Q: The target is serine-threonine kinase receptor-associated protein.

Target sequence: MRPCMLHGHERAITQIKYNREGDLLFSCSKDPTPNVWYSINGERLGSFDGHNGTVWCIDVNWDSTKVITGAADAKCGFWDLETGACLNMIDTDTSVRTCSFSYSGKLFMYTTDKSMVCCTSFSCILLFCRKLLDDLSRFATSLRRLNKSNY

Starting minibinder: SFSKDGNKYRYSNEDDDYIINIVLTEDKDGNFLQTHYAYNKKTKKSMSFEMLFRVKDDGGIEVLEAKLKN

Backbone model:
């Protein structure tokens, strides 16, 4: 058995994840382009193009349909795994350091140097902001707008 | 710092001005309970906030309950 080679990264790898099935490997690095590989042979399946800085974190959902990434360019990417398409590129306050899907996959979360945010595929809730903590009514109104529901 | 332990997600941060702790817990029914604690080191005032919400089938977020504690 030969070791797998990950020829798509020129700089230090920052994170590696397997999907639940273990047949796909996800990698990110100080290069701006995360990659997906077949785990059995290390062959590159594709990449997620759109970041402009070090990618610190990557995660894949339970059914292997979506990927999230967080980068030093102050963006959190949400990607379709099948096509590699960027479904959403979220502007953040500072570099994104961690990202993770929730257990059910209904939410994903990211943290920056200053904030923690929860998102669905097309809406986000800011969990921490000094200004919103001082005004609970304004926070509740912001949550309703993201929810698209009116009371 | 951020950590994940099964269905529980914790965020902690402290700087010269604030101590912040957030816990998010996902239950069996797909509801999320957020507990938020903040302490302002300069004013010596604290705030606790608790919110129960769920994600609807269309991807929207429905707040089921919210409490502010001083």
């Amino acid at each position: 058995m030969r070791p797998c080679m990950l020829h798509g990264h020129e700089r230090a790898i920052t994170q590696i994840k397997y999907n639940r099935e273990g047949d796909l490997l996800f990698s990110c690095s100080k290069d701006p382009t995360p990659n997906v590989w077949y785990s059995i042979n290390g062959e590159r399946l594709g990449s997620f193009d759109g970041h402009n800085g070090t990618v610190w974190c990557i995660d894949v959902n339970w059914d292997s349909t979506k990927v999230i990434t967080g980068a030093a360019d102050a963006k959190c990417g949400f990607w379709d795994l099948e096509t590699g398409a960027c479904l959403n590129m979220i502007d953040t306050d500072t570099s994104v350091r961690t990202c993770s899907f929730s257990y059910s996959g209904k939410l994903f979360m990211y943290t920056t140097d200053k904030s923690m945010v929860c998102c669905t595929s097309f809406s986000c809730i800011l969990l921490f902001c000094r200004k919103l903590l001082d005004d609970l009514s304004r926070f509740a109104t912001s949550l309703r707008r993201l929810n698209k529901s009116n009371y | 710092s951020f950590s994940k332990d099964g269905n529980k997600y914790r965020y902690s941060n402290e700087d010269d001005d604030y101590i912040i702790n957030i816990v998010l817990t996902e239950d069996k029914d797909g509801n999320f309970l957020q507990t938020h604690y903040a302490y302002n080191k300069k004013t010596k005032k604290s705030m606790s906030f608790e919110m129960l919400f769920r994600v609807k089938d269309d991807g929207g977020i429905e707040v089921l309950e919210a409490k502010l504690k001083n």

A: Every structure and binding outcome discussed here is computed, not measured.

Q: Does I22A favour binding or disfavour it?

A: Neither, the predictions suggest. Binder Ile22, on strand 3, rests against the target's Phe128. The alanine variant cannot be placed reliably, so its contacts are unknown. The starting design stays.

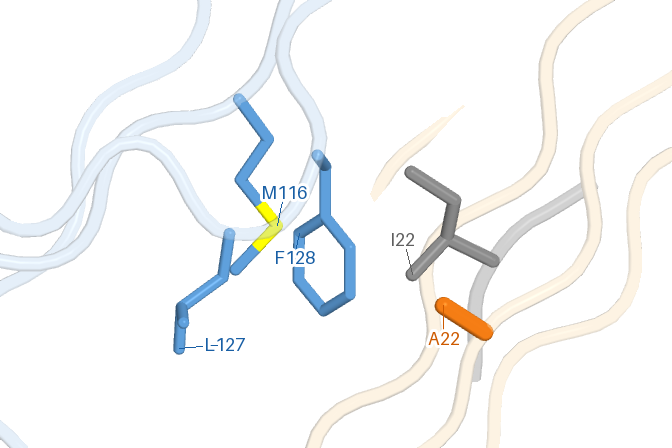
I22A beside target Met116, Leu127 and Phe128, with the old side chain gray, the new one orange and target residues blue. Only one of the repeated predictions is pictured each time, with dashes for its possible hydrogen bonds; some don't hold up in repeat predictions, and the text doesn't count them.

Q: Does Y18Q weaken binding?

A: No, predicted binding looks unaffected, and the edit is dropped. Binder Tyr18, also on strand 3, lies against target Arg130. With glutamine the pose is too uncertain to say what replaces that contact.

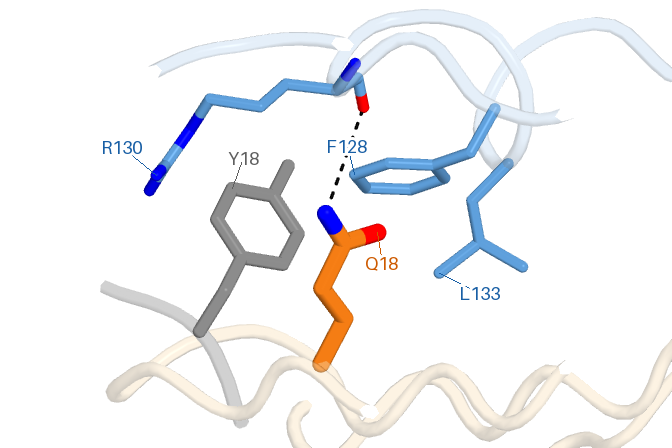
Y18Q with target Phe128, Arg130 and Leu133.

Q: If the M47L variant were made, would it lose grip on the target?

A: No, its modelled grip stays about the same, so methionine remains. On strand 5, binder Met47 touches target Leu133, whereas leucine meets target Leu136 and Phe139. One greasy contact may simply substitute for another.

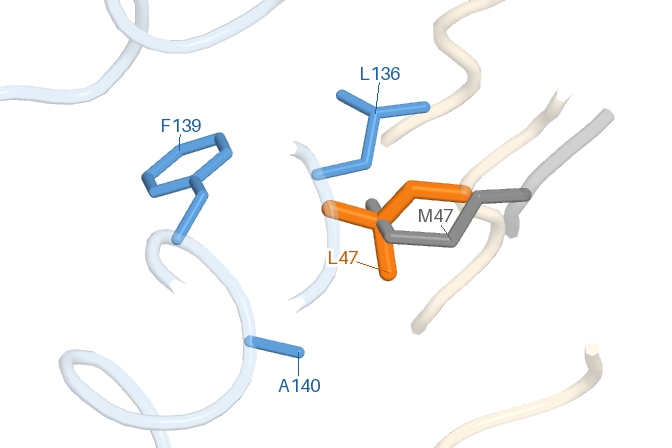
M47L near target Leu136 and Phe139, with the old binder overlaid on the new pose.

Q: Assuming V63I were built, would it beat the best design so far?

A: Probably not; they are predicted to be even. Binder Val63, on strand 6, only grazes target Leu143 and Asn147. The larger isoleucine reaches target Ile125, but this brings no clear advantage and is not kept.

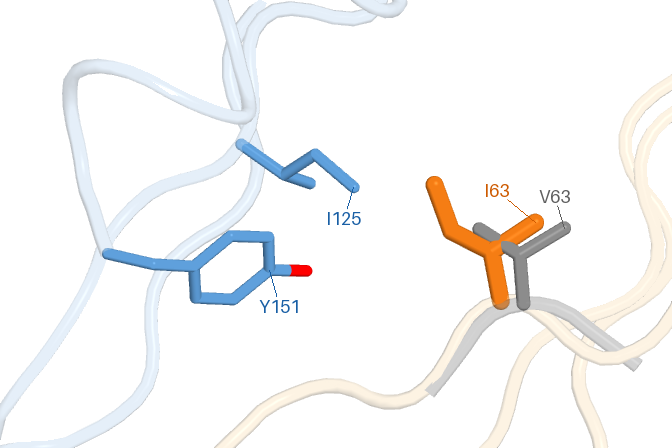
V63I near target Ile125 and Tyr151, with the old binder overlaid on the new pose.

Q: Is V55T likely to gain or lose affinity?

A: Likely neither; computed affinity holds, and valine stays. At this strand 5 position, both side chains sit against target Lys106, Leu107 and Thr120. Threonine shares valine's branched shape, which may be why its hydroxyl is tolerated.

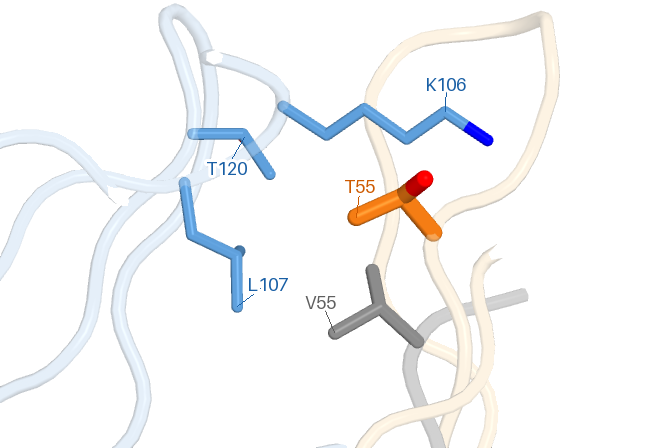
V55T with target Lys106, Leu107 and Thr120.

Q: True or false: compared with the best design so far, F49A changes binding very little.

A: True, as modelled, and it is not adopted. Binder Phe49, on strand 5, leans on target Phe139, while alanine merely brushes target Leu143. Binder Met47 picks up the Phe139 contact, perhaps covering for the missing ring.

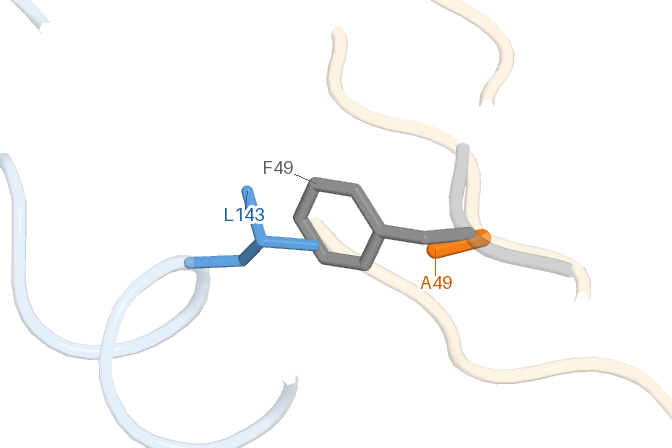
F49A near target Leu143, with the old binder overlaid on the new pose.

Q: Does F49L favour binding or disfavour it?

A: Neither, it seems from the prediction. Leucine contacts target Leu143 instead of Phe139, which binder His36 now touches. Binder Phe49 stays, although both substitutions suggest its ring is dispensable here.

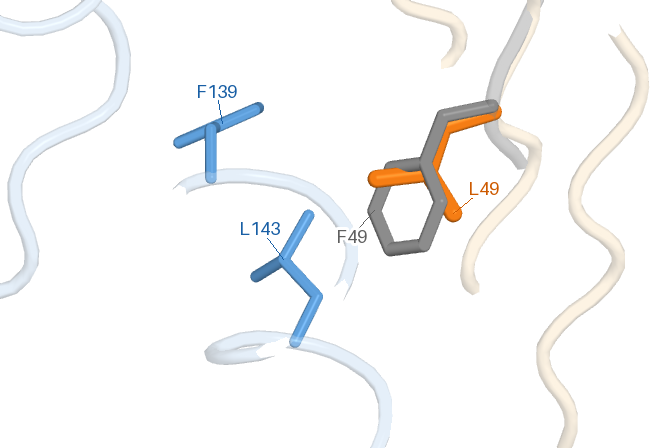
F49L near target Phe139 and Leu143, with the old binder overlaid on the new pose.

Q: Does E26N weaken binding?

A: Yes, it is predicted to. Binder Glu26, on strand 3, hydrogen-bonds to a target loop, through the backbone of Tyr103 and Ser104 and the Ser104 side chain. Shorter, uncharged asparagine may fail to keep those bonds, though the variant has no reliable pose to confirm this. Glutamate is retained.

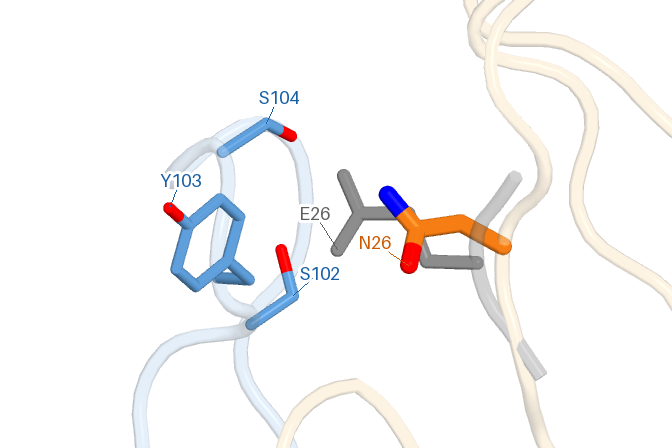
E26N near target Ser102, Tyr103 and Ser104, with the variant overlaid on the earlier design's pose.

Q: If I22V were made, would the binder lose grip?

A: No, its expected grip is much the same. Valine touches target Met116 where isoleucine touches target Phe128. Together with the alanine result, this suggests size matters little here. Binder Ile22 remains.

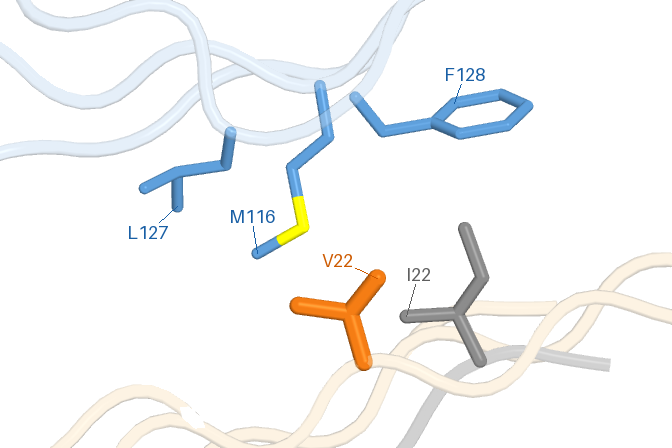
I22V with target Met116, Leu127 and Phe128.

Q: Would an F2A variant beat the best design so far?

A: Probably not; they come out level in the prediction, so binder Phe2 stays. Its ring, on strand 1, covers target Thr111 and Met116, while alanine scarcely reaches target Thr98. Binder Tyr9 loses its hold on target Ser102 and Tyr103 but takes up Met116, possibly compensating.

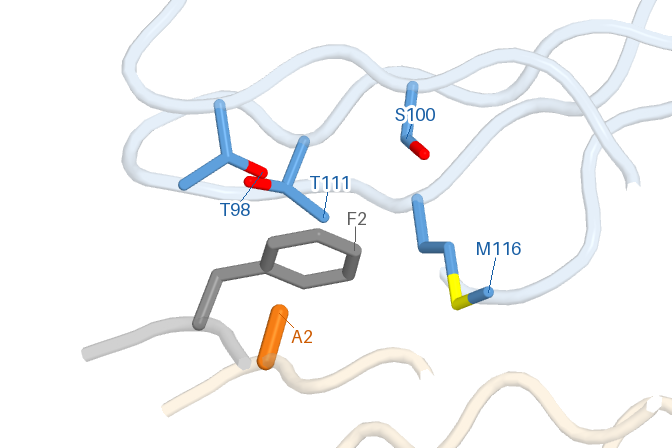
F2A with target Thr98, Thr111 and Met116.

Q: Is F2L likely to gain or lose affinity?

A: Likely neither; predicted affinity holds. Leucine trades the ring's contacts for target Met109, a suitably nonpolar partner. The position appears tolerant, and the edit is set aside.

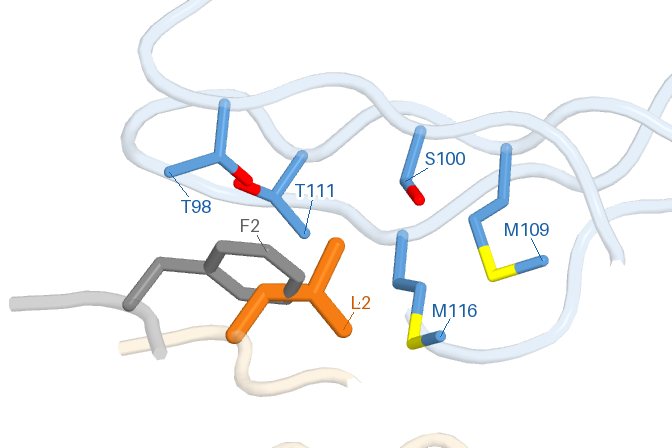
F2L with target Met109, Thr111 and Met116.

Q: True or false: K56E changes binding very little.

A: True, by the computation. Neither lysine nor glutamate at this strand 5 position keeps a lasting contact with the target, which probably explains why reversing the charge matters so little. Lysine stays.

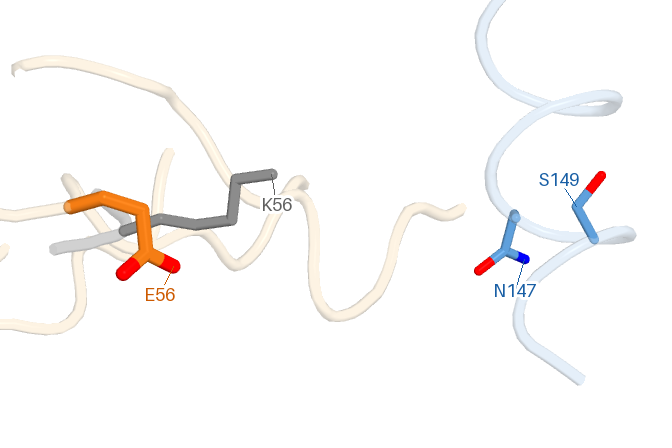
K56E with target Asn147 and Ser149.

Q: Does H36R favour binding or disfavour it?

A: Neither, as modelled. Binder His36, on strand 4, sits against target Leu133. Arginine only skims target Leu127, Leu132, Leu133, Leu136 and Phe139, oily residues that offer its charge no partner. It is not carried forward.

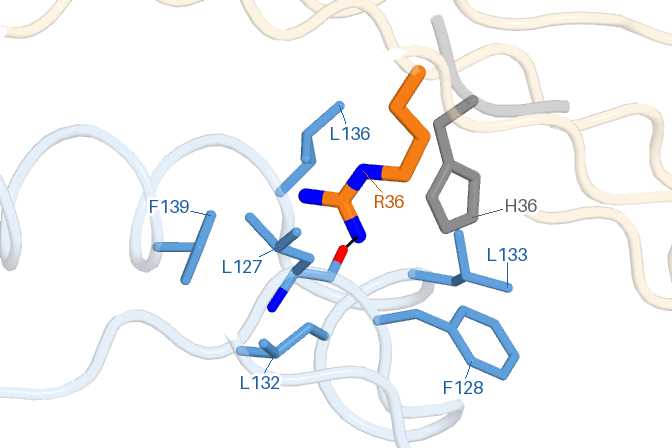
H36R among target Leu127, Phe128, Leu132, Leu133, Leu136 and Phe139.

Q: Does V63F weaken binding?

A: No, computed binding looks unaffected, and valine remains. Like isoleucine, phenylalanine reaches target Ile125, and binder Phe53 joins it there, while binder Tyr18 leaves target Arg130. Extra bulk at position 63 again seems to buy little.

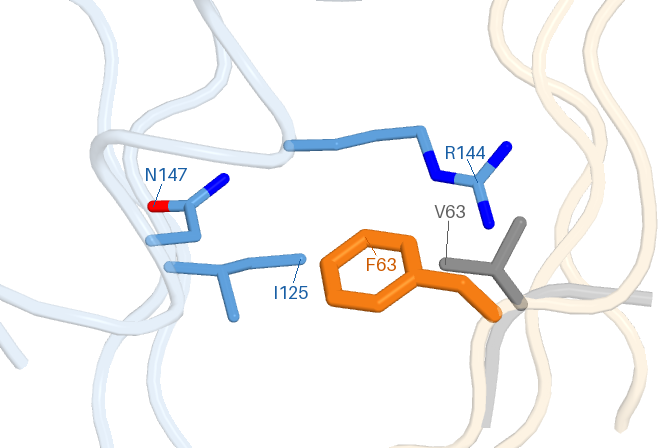
V63F near target Ile125, Arg144 and Asn147, with the old binder overlaid on the new pose.

Q: If the H36F variant were made, would it lose grip?

A: No, its predicted grip tightens greatly, making it the best design so far. Where histidine meets target Leu133, phenylalanine settles against target Phe128 and Phe139. A nonpolar ring plausibly suits this aromatic patch better than polar histidine or charged arginine. Elsewhere, binder Tyr18 gains a hydrogen bond to the backbone of target Leu133, and binder Phe49 gives up target Phe139. That bond also appears in variants that show no gain, so it is unlikely to be the explanation by itself.

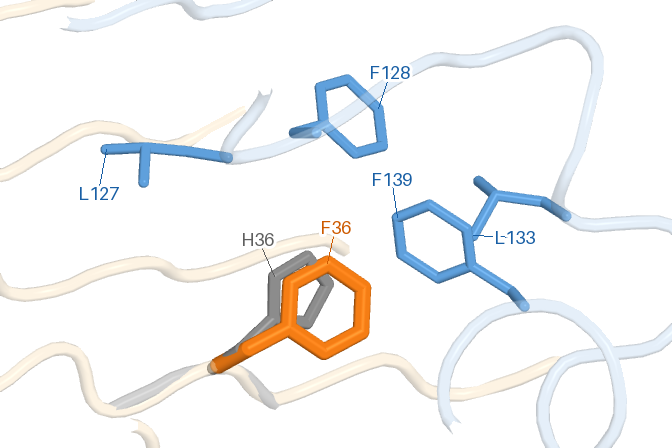
H36F near target Phe128, Leu133 and Phe139, with the old binder overlaid on the new pose.

Q: Assuming Q34F were added to H36F, would it beat the best design so far?

A: Probably not; it is predicted to fall short. Binder Gln34, on strand 4, both touches target Leu127 and hydrogen-bonds to its backbone. Phenylalanine keeps the touch but cannot make the bond, a likely cause of the decline. Binder Tyr11 and Ile61 also lose target Thr111 and Cys124, respectively. Glutamine stays.

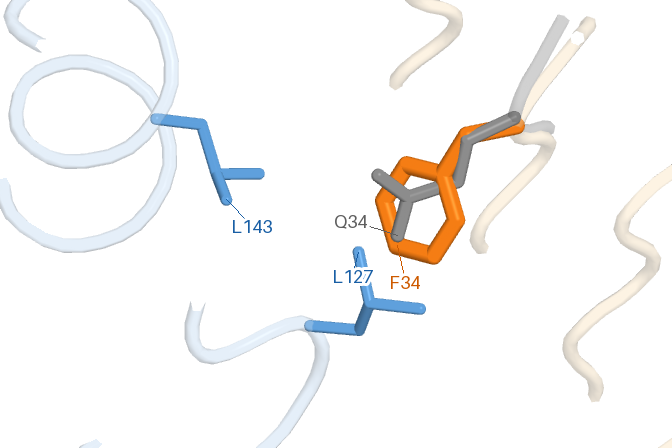
Q34F with target Leu127 and Leu143.

Q: Is L68K likely to gain or lose affinity?

A: Likely to gain, by a large predicted margin, so it joins H36F. Binder Leu68, on strand 6, hardly reaches target Ala140 and Arg144, and lysine only grazes target Ser137, so the local contacts do not explain it. The effect may be indirect: binder Phe49 regains target Phe139, and binder Ile61 adds target Cys119 and Ser123, although binder Asp17 loses its salt bridge to target Arg130.

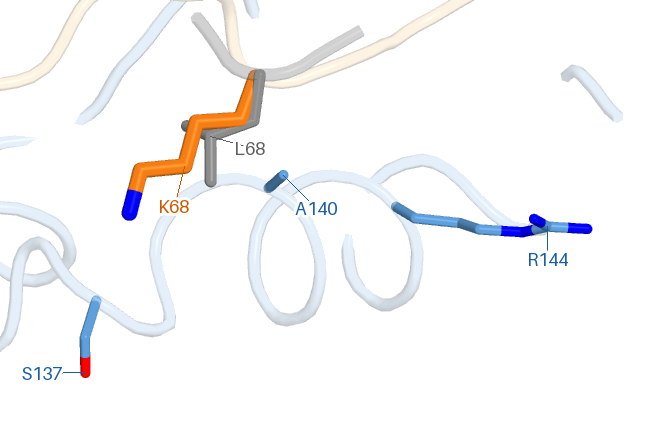
L68K with target Ser137, Ala140 and Arg144.

Q: True or false: compared with the best design so far, Y18A changes binding very little.

A: False; modelled binding deteriorates sharply, so tyrosine is kept. Binder Tyr18 now lies against target Leu133 and hydrogen-bonds to its backbone. Alanine loses the bond and most of the contact, while binder Phe53 and Ile61 also shed contacts, suggesting that the tyrosine steadies the wider interface. The neutral Y18Q result involves a larger, polar replacement in the starting design, where this bond is absent.

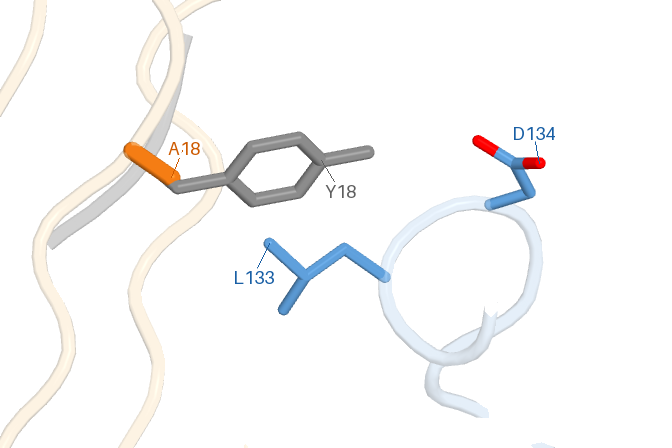
Y18A with target Leu133 and Asp134.

Q: Which design is best overall?

A: The one carrying H36F and L68K. It is predicted to bind far better than the start, with a confidently modelled interface.

Its sequence: SFSKDGNKYRYSNEDDDYIINIVLTEDKDGNFLQTFYAYNKKTKKSMSFEMLFRVKDDGGIEVLEAKKKN

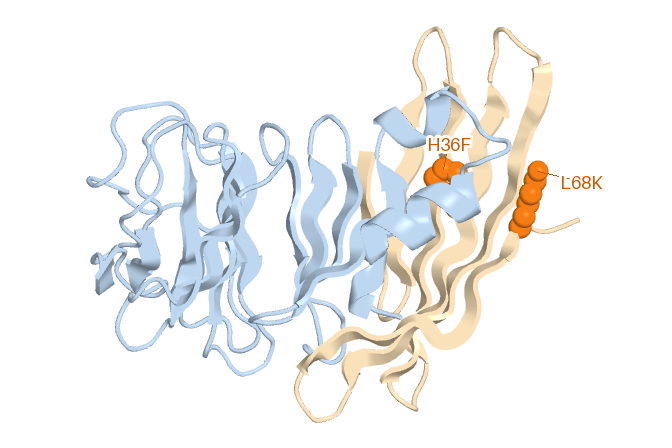
The whole final complex, with the target pale blue, the binder pale orange and the H36F and L68K side chains as orange spheres.

Q: What does this target want from a binder?

A: The predictions favour strands that present a broad hydrophobic face. Binder Phe36 meets target Phe128 and Phe139, and does better there than histidine or arginine. Binder Met47 and Phe49 also cover Phe139, binder Met51, Phe53 and Ile61 gather around target Ile125, and binder Phe2, Tyr11 and Ile22 share target Met116. Taken singly in the starting design, positions 2, 22 and 49 tolerate smaller side chains, and enlarging position 63 adds little.

They also favour polar side chains that reach the target's backbone: binder Glu26 to target Tyr103 and Ser104, binder Gln34 to target Leu127, and binder Tyr18 to target Leu133. Lysine is preferred to leucine at binder position 68, for reasons that remain unclear. On these predictions, avoid exchanging the backbone-binding residues for ones too short or too nonpolar to keep their hydrogen bonds, even where the neighbouring target side chains are hydrophobic.